# Side-chain replacements in an antibody against a thermonuclease family protein

The antibody covered a surface formed by a loop, the start of the helix after it, and a stretch near the C terminus of a thermonuclease family protein from Roseobacteraceae.

Target sequence: MVDGDTLWLGRIKVRLNGIDAPERGQPRFAAATRALRDVTRGQVVTRRLNGEKSYDRYIGSCFVGSVDVAAFVIASGNALDCARYSGGRYRSLETQEARRYITQAPYC

Starting antibody Fv: VH: QVQLQQSDAELVKPGASVKISCKASGYTFTDDYMHWAKQKPEQGLEWIGYIDPGNGKTKYNEKFKGKATLTADKSSSTAYMQLNSLTSEDSAVYFCKRGGSDHWGQGTTLTVSS VL: DIQMTQSPASLSVSVGETVTITCRASENIGYELAWYQQKQGKSPQLLVYAADSLLDGVPSRFSGSGSGTQYSLKINSLQSEDFGSYYCQHQYRYPLTFGGGTRLEIK

Computed backbone of the complex, before any changes:
């Protein structure tokens, strides 16, 4: 695990598209990182990469069965929709707690 | 290499204002918030607030509202903190810090003396 | 606002000793706790984040622990470069308050 919107899958690092989880040093970073770990821990994680890279990360979506991992993290109160890259896909899943405590990244 | 270069130490009189700068290099300035902290000698650190350098939106510790004003200039990749109505209680070292990572400016010492 | 109570305020120890510094939060902050080291005249440097995660490059003699309201930073087999000041900071919600600091001095 790297943080609440980025994870290792084997030897590649995947940035979950359209989700904004707290970065290290921001409020609730640990909770978000743990949420991503918990939904993926001990599970088969499938990936759908969109061919883009951001520095050292591939961009895409990850699934546990039919569950979109990014959607789970947002719905658990641990991240926000990043509309610039999601088109608003996850906005309805945001919790009041997440909107209260998480400061959205400037690029969203 | 990420660097945050702060302006030089300031010696000022009570009642004056000062503007401390923090020039960022080695990353995209508008990708992260810029935070500011105060440290008095032999005392702990206090978080002052942050600024979104892309749109100028700020958040302040209530303790510093009215005292500090945060601004940013995208064209020069520089964040600023203005401190108004200075008193001896404002004498401190002030740091800028990149949000999302452990990169700090070197600190700017402010001395308010009559 | 969440208050962070850090102890001890100062500690005089010898190289090779084991040191424990503690931080108490005025309310449950889960694992949202960072530890910084600061050498005199320098900016703070992150050691531990998320209560127990060590920043890459930090020596393994440093370890963080705790959750809820009680946290500790432990330094095993203290080295001469470890002297300086240490601060905890909660990262649960704004404002991000720091503990009062611990000055670690050579005996």
């Amino acid at each position: 695990m790297v943080d609440g919107d980025t994870l290792w899958l084997g030897r590649i690092k995947v940035r979950l598209n359209g989700i904004d989880a707290p970065e290290r040093g921001q409020p609730r970073f640990a909770a978000a990182t743990r949420a991503l770990r918990d939904v993926t821990r001990g599970q088969v994680v499938t990936r759908r990469l969109n061919g883009e890279k951001s520095y050292d990360r591939y961009i895409g979506s990850c699934f546990v069965g039919s569950v979109d991992v990014a959607a789970f993290v947002i719905a658990s109160g641990n991240a926000l929709d990043c509309a610039r890259y999601s088109g608003g896909r996850y906005r309805s899943l945001e919790t009041q707690e997440a909107r209260r405590y998480i400061t959205q990244a400037p690029y969203c | 290499q990420v660097q945050l270069q702060q302006s030089d130490a300031e010696l000022v009189k009570p009642g004056a204002s000062v503007k401390i700068s923090c020039k960022a290099s080695g990353y995209t300035f508008t990708d992260d918030y810029m935070h500011w902290a105060k440290q008095k000698p032999e005392q702990g650190l206090e978080w002052i607030g942050y600024i979104d350098p892309g749109n100028g939106k700020t958040k302040y510790n209530e303790k510093f509202k009215g005292k500090a004003t945060l601004t940013a200039d995208k064209s020069s990749s520089t964040a600023y903190m203005q401190l108004n109505s200075l008193t001896s209680e404002d004498s401190a070292v002030y740091f800028c810090k990149r949000g999302g990572s452990d990169h700090w400016g070197q600190g700017t010492t402010l001395t308010v003396s009559s | 606002d969440i208050q962070m109570t850090q102890s001890p305020a100062s500690l005089s120890v010898s190289v090779g000793e084991t040191v424990t510094i503690t931080c108490r939060a005025s309310e449950n902050i889960g694992y949202e706790l960072a530890w910084y080291q600061q050498k005199q005249g320098k900016s703070p440097q992150l050691l531990v984040y998320a209560a127990d995660s060590l920043l890459d490059g930090v020596p393994s003699r440093f370890s963080g622990s705790g959750s809820g309201t009680q946290y500790s930073l432990k330094i095993n087999s203290l080295q001469s470069e470890d002297f300086g000041s240490y601060y905890c900071q909660h990262q649960y919600r704004y404002p991000l308050t720091f503990g009062g600091g611990t000055r670690l001095e050579i005996k």

All structures and effects on binding were computed predictions, not measurements. H: and L: mark heavy- and light-chain residues, numbered sequentially along each chain, and target residues have no prefix. Each design was built on and compared with the template, meaning the best design so far.

## 1. L:A50L and L:Y92Q

Combining L:A50L in CDR-L2 with L:Y92Q in CDR-L3 was expected to hurt binding severely. In the template, L:A50 lay against F29 and A30 of the target helix, and L:Y92 against R28. The variant could not be placed reliably. Leucine may have crowded the helix, or glutamine may have been a poor substitute for a ring beside arginine. Neither was kept.

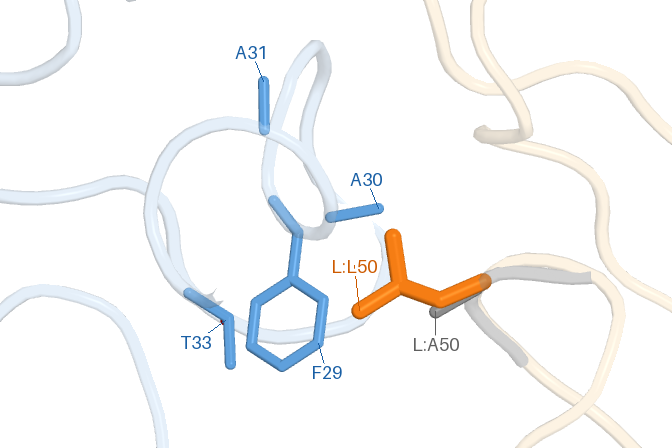
L:A50L is overlaid on the earlier pose near F29, A30, A31 and T33, with the old side chain gray, the new one orange and target residues blue. Throughout, dashed lines are the polar contacts of just the one model drawn; the text follows the consensus of the predictions, so the two can differ.

## 2. H:D52S and L:A50L

With H:D52S in CDR-H2 and L:A50L, the modelled interaction became far weaker. H:D52 had rested on P106, but no dependable binding geometry remained. The leucine was common to both designs so far, which suggested limited room beside F29 and A30, although it was never tested alone. The template stood.

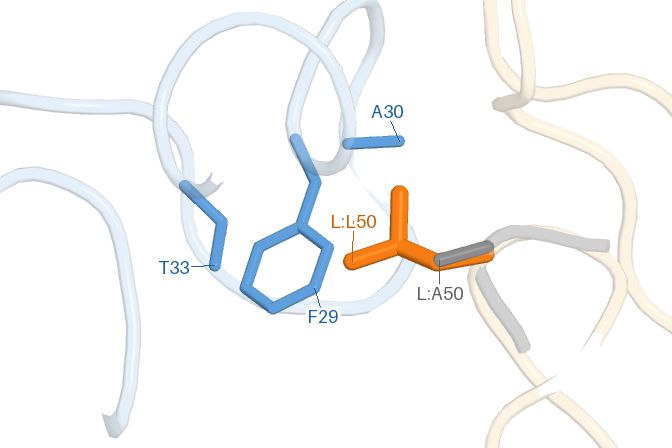
L:A50L is superimposed on the earlier pose beside F29, A30 and T33.

## 3. H:D32H

The single replacement H:D32H in CDR-H1 was superior by the score and became the template. Aspartate had only grazed P106, whereas histidine lightly touched both P106 and E23. Removing a negative charge near that glutamate, and offering a possible hydrogen-bond donor instead, plausibly explained the gain.

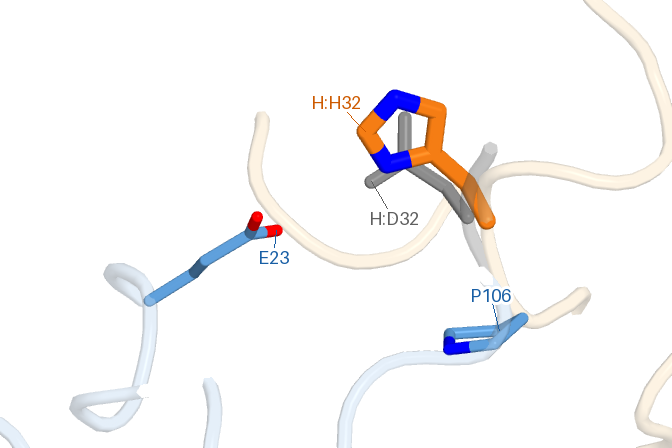
H:D32H is shown with E23 and P106.

## 4. H:Y50T and H:G100R

Pairing H:Y50T in CDR-H2 with H:G100R in CDR-H3 gave a far inferior score, and both were dropped. H:Y50 had brushed T103, and H:G100 had just reached E23 and R24. The variant's position on the target was uncertain. Arginine might have complemented E23, but it also brought bulk and like charge near R24. Loss of the tyrosine ring could equally have mattered.

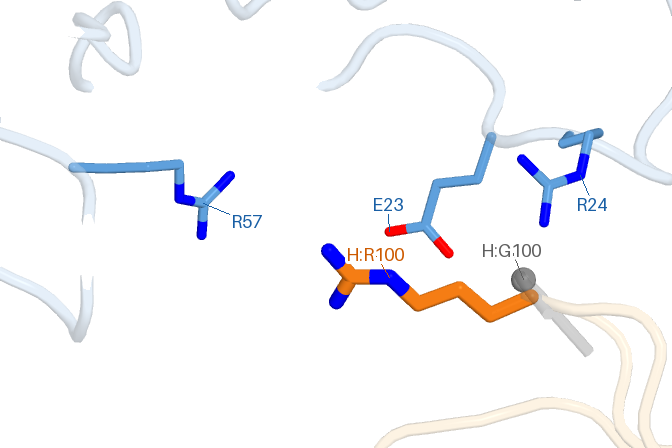
H:G100R is shown with E23, R24 and R57.

## 5. H:D102S and L:Y49V

H:D102S in CDR-H3, together with the framework replacement L:Y49V, was expected to hurt greatly. L:Y49 had covered R24 and F29, while H:D102 made slight contact with R24. No credible complex emerged. The pair removed both an aromatic surface and a negative charge from around the same arginine, and either loss could have been responsible. The template was retained.

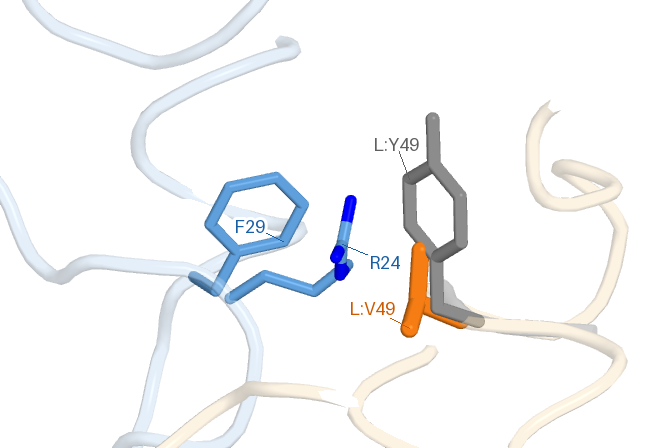
L:Y49V is laid onto the earlier pose next to R24 and F29.

## 6. H:D31G

The modelled interaction weakened with H:D31G in CDR-H1, so it was not adopted. Aspartate had packed against Y107, but glycine made only glancing contact with P106 and Y107. Deleting the side chain probably left the tyrosine less well covered and may also have loosened the loop.

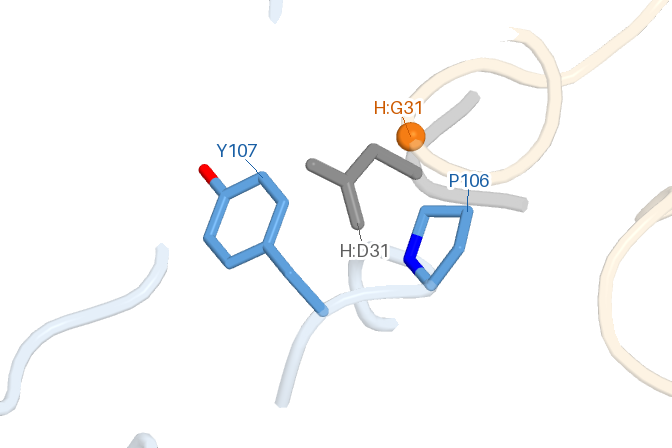
H:D31G is shown beside P106 and Y107.

## 7. L:L96V

L:L96V in CDR-L3 left the score essentially level and the template unchanged. Leucine had sat against P27, which the shorter valine scarcely reached. Packing of L:L46 on R24 and of L:A50 on F29 also disappeared. These losses did not explain the neutral result, except to suggest that the contacts contributed little.

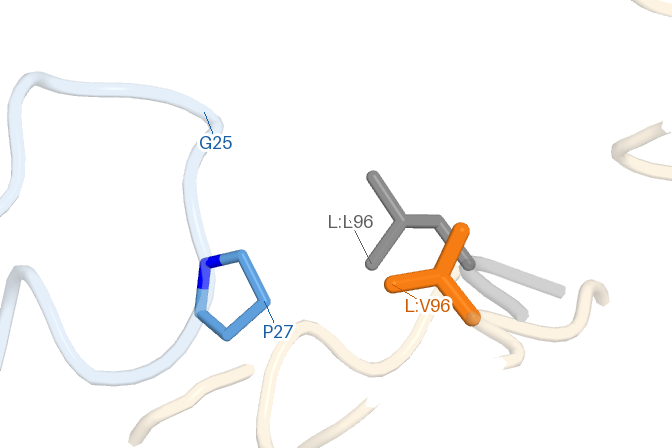
L:L96V is shown near G25 and P27.

## 8. L:E32N

On its own, L:E32N in CDR-L1 made the modelled interaction much weaker and was discarded. The glutamate had packed against R28 and A30 and hydrogen-bonded to the backbone of F29, A30 and A31. With asparagine, the antibody could not be positioned with confidence.

The first turn of a helix exposes backbone NH groups and carries a partial positive charge, making it a natural site for a carboxylate. Asparagine, shorter and neutral, probably could not cap the helix in the same way.

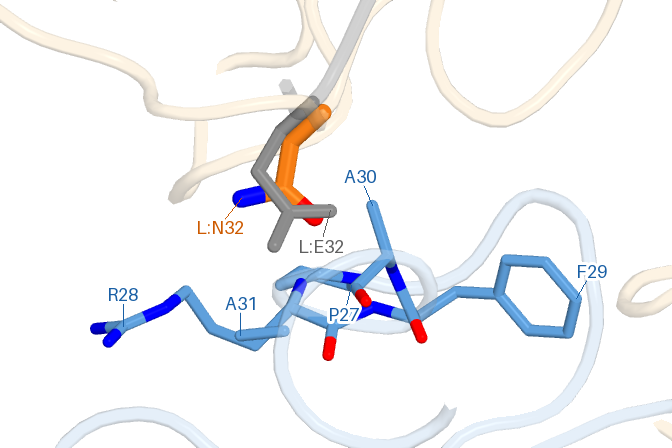
L:E32N is overlaid on the earlier pose with P27, R28, F29, A30 and A31.

## 9. H:G99T and L:Q91F

H:G99T in CDR-H3 and L:Q91F in CDR-L3 were together expected to help, and both entered the template. Where glycine had hardly touched E23, threonine hydrogen-bonded to it and packed against E23 and Q26. L:F91 preserved the glutamine's contact with G25 and its main-chain hydrogen bond to R28.

Further hydrogen bonds joined H:H32 to E23, L:Y94 to T103, and the backbones of H:G100 and R24. Meanwhile, L:A50 lost contact with F29, and L:D52 lost a salt bridge to R34. Better engagement of the target loop was a likely reason for the gain, but the two replacements' contributions could not be separated.

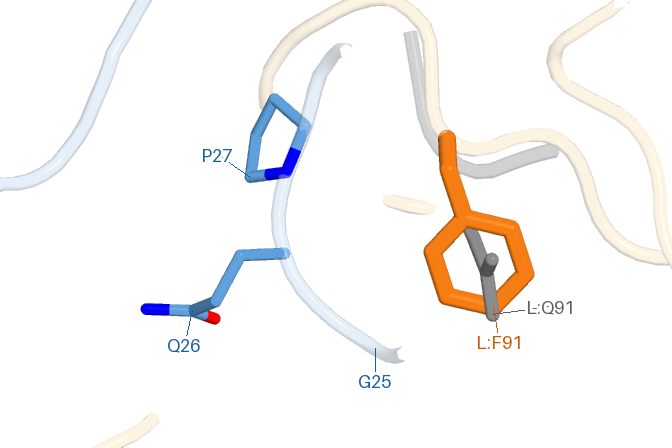
L:Q91F is shown with G25, Q26 and P27.

## 10. H:D52G and L:R93S

The design carrying H:D52G in CDR-H2 and L:R93S in CDR-L3 was superior by the score and took over as template. Glycine gave up the aspartate's contact with P106, while serine lay against Y101 as arginine had. Nearby, H:Y33 gained packing on A105, H:Y50 on T103 and H:N55 on P106, although a backbone hydrogen bond between L:Y92 and R28 was lost. Smaller residues may have let their neighbours settle closer to the target, but neither replacement was tested separately.

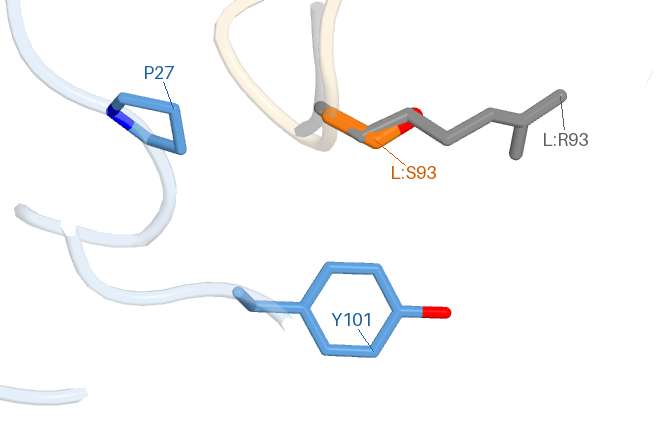
L:R93S is shown with P27 and Y101.

## 11. L:D52N

L:D52N in CDR-L2 was expected to make little difference and was not carried forward. In this template the aspartate again formed a salt bridge with R34, whereas asparagine only skimmed that residue. The ion pair apparently added little, as is common when water competes for both charges.

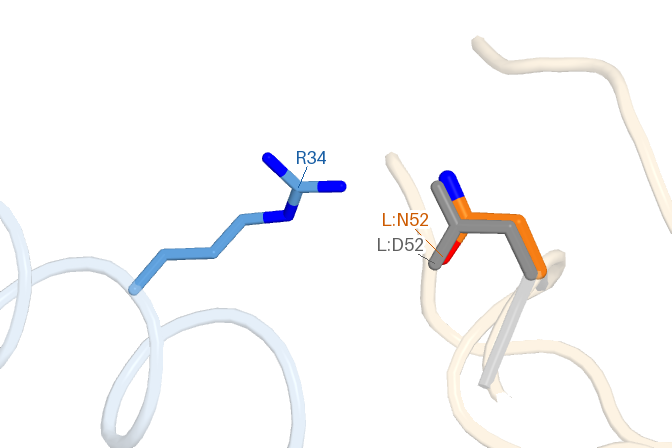
L:D52N is shown beside R34.

## 12. H:T99N and L:E32N

The score was far inferior with H:T99N in CDR-H3 and L:E32N in CDR-L1, and the template stayed. H:N99 still touched E23 and G25 but lacked threonine's hydrogen bond to E23 and its packing on Q26. L:N32 kept only the R28 contact, losing the hydrogen bonds to the helix. L:Y92 regained its backbone bond to R28 but left Y101. Because L:E32N had been so damaging alone, the separate cost of H:T99N remained unknown.

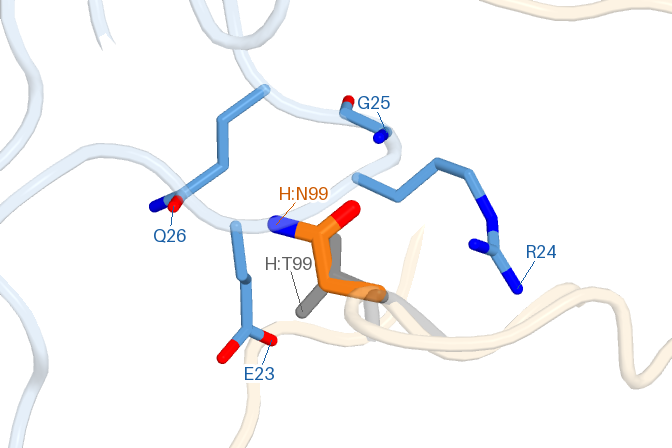
H:T99N is shown with E23, R24, G25 and Q26.

## 13. L:S93H and L:Y94L

Adjacent replacements in CDR-L3, L:S93H and L:Y94L, left the modelled interaction about as strong as before. Histidine maintained serine's contact with Y101. Leucine lost the tyrosine's hydrogen bond to T103 and most of its contact with P27. H:Y50 now bonded to T103, perhaps compensating, and L:Y92 again exchanged Y101 packing for a backbone bond to R28. Neither replacement was retained.

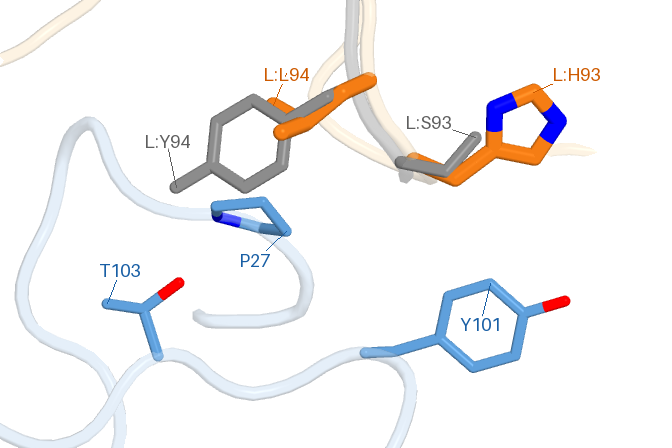
L:Y94L and L:S93H are shown with P27, Y101 and T103.

## 14. H:D31L and L:Y94T

H:D31L in CDR-H1 with L:Y94T in CDR-L3 scored much like the template, which remained in place. Leucine packed on Y107 as aspartate had. Given the earlier cost of glycine, this suggested that having a side chain there mattered more than its charge. L:T94 lost the T103 bond and only brushed P27. Possibly offsetting this, H:Y50 bonded to T103 and packed on Q26, while H:H32 packed on E23.

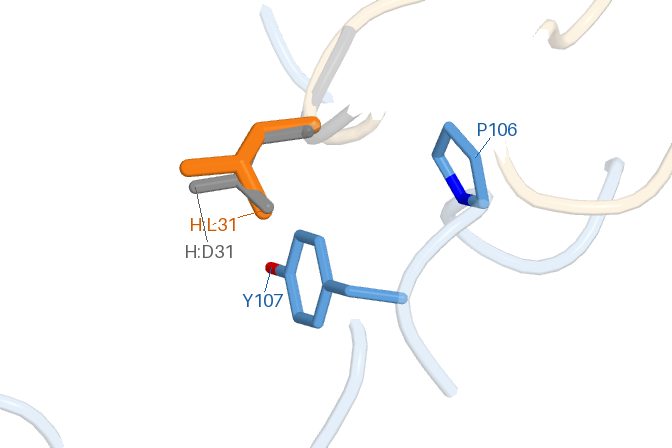
H:D31L is shown beside P106 and Y107.

## 15. L:Y31W and L:Y94F

No appreciable change in binding was expected from L:Y31W in CDR-L1 with L:Y94F in CDR-L3, and neither was adopted. Tryptophan lay against R34 as tyrosine had. Phenylalanine preserved the packing on P27 but had no hydroxyl for T103, which gained a contact with H:K57. The hydrogen bond from L:Y94 again appeared dispensable.

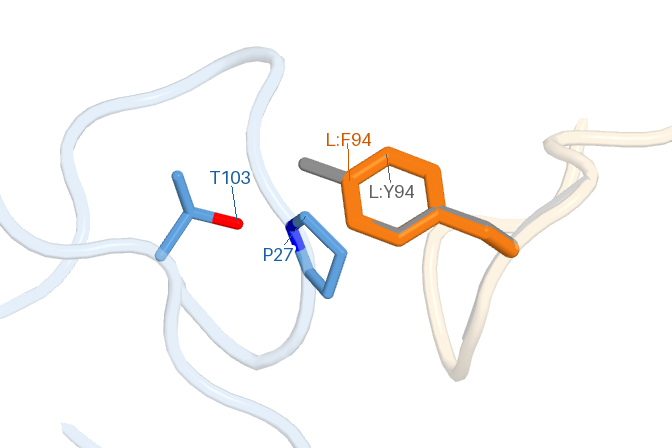
L:Y94F is shown with P27 and T103.

## What the predictions favored

Design 10 was the best overall. It carried H:D32H, H:D52G, H:G99T, L:Q91F and L:R93S, and it was far superior to the starting antibody by the score, with a confidently predicted interface.

Final antibody Fv: VH: QVQLQQSDAELVKPGASVKISCKASGYTFTDHYMHWAKQKPEQGLEWIGYIGPGNGKTKYNEKFKGKATLTADKSSSTAYMQLNSLTSEDSAVYFCKRTGSDHWGQGTTLTVSS VL: DIQMTQSPASLSVSVGETVTITCRASENIGYELAWYQQKQGKSPQLLVYAADSLLDGVPSRFSGSGSGTQYSLKINSLQSEDFGSYYCQHFYSYPLTFGGGTRLEIK

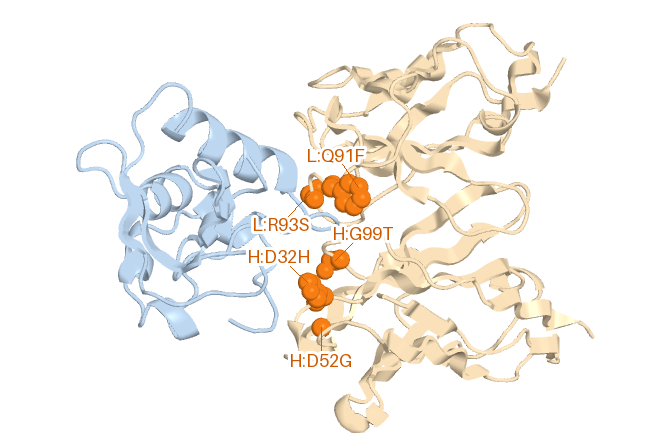
The final complex is shown with the target pale blue, the binder pale orange and side chains that differ from the start as orange spheres.

The predictions most clearly favored glutamate at L:32, capping the helix at F29 to A31. Beside E23, they preferred histidine to aspartate at H:32, and the best design added a threonine hydrogen bond from H:99. Main-chain bonds from H:G100 and L:F91 held the same target loop, while L:Y49 and L:Y92 laid aromatic rings against R24 and R28.

Along T103 to Y107, the favored arrangement used packing by H:Y33, H:Y50 and H:N55, with glycine at H:52 and a side chain at H:31 to meet Y107. L:31, L:52, L:93, L:94 and L:96 appeared tolerant of the alternatives tried.

The clearest replacements to avoid were L:E32N and H:D31G. Enlarging L:A50 or H:G100, or removing the ring at L:Y49, L:Y92 or H:Y50, also looked risky, although that evidence came only from paired replacements.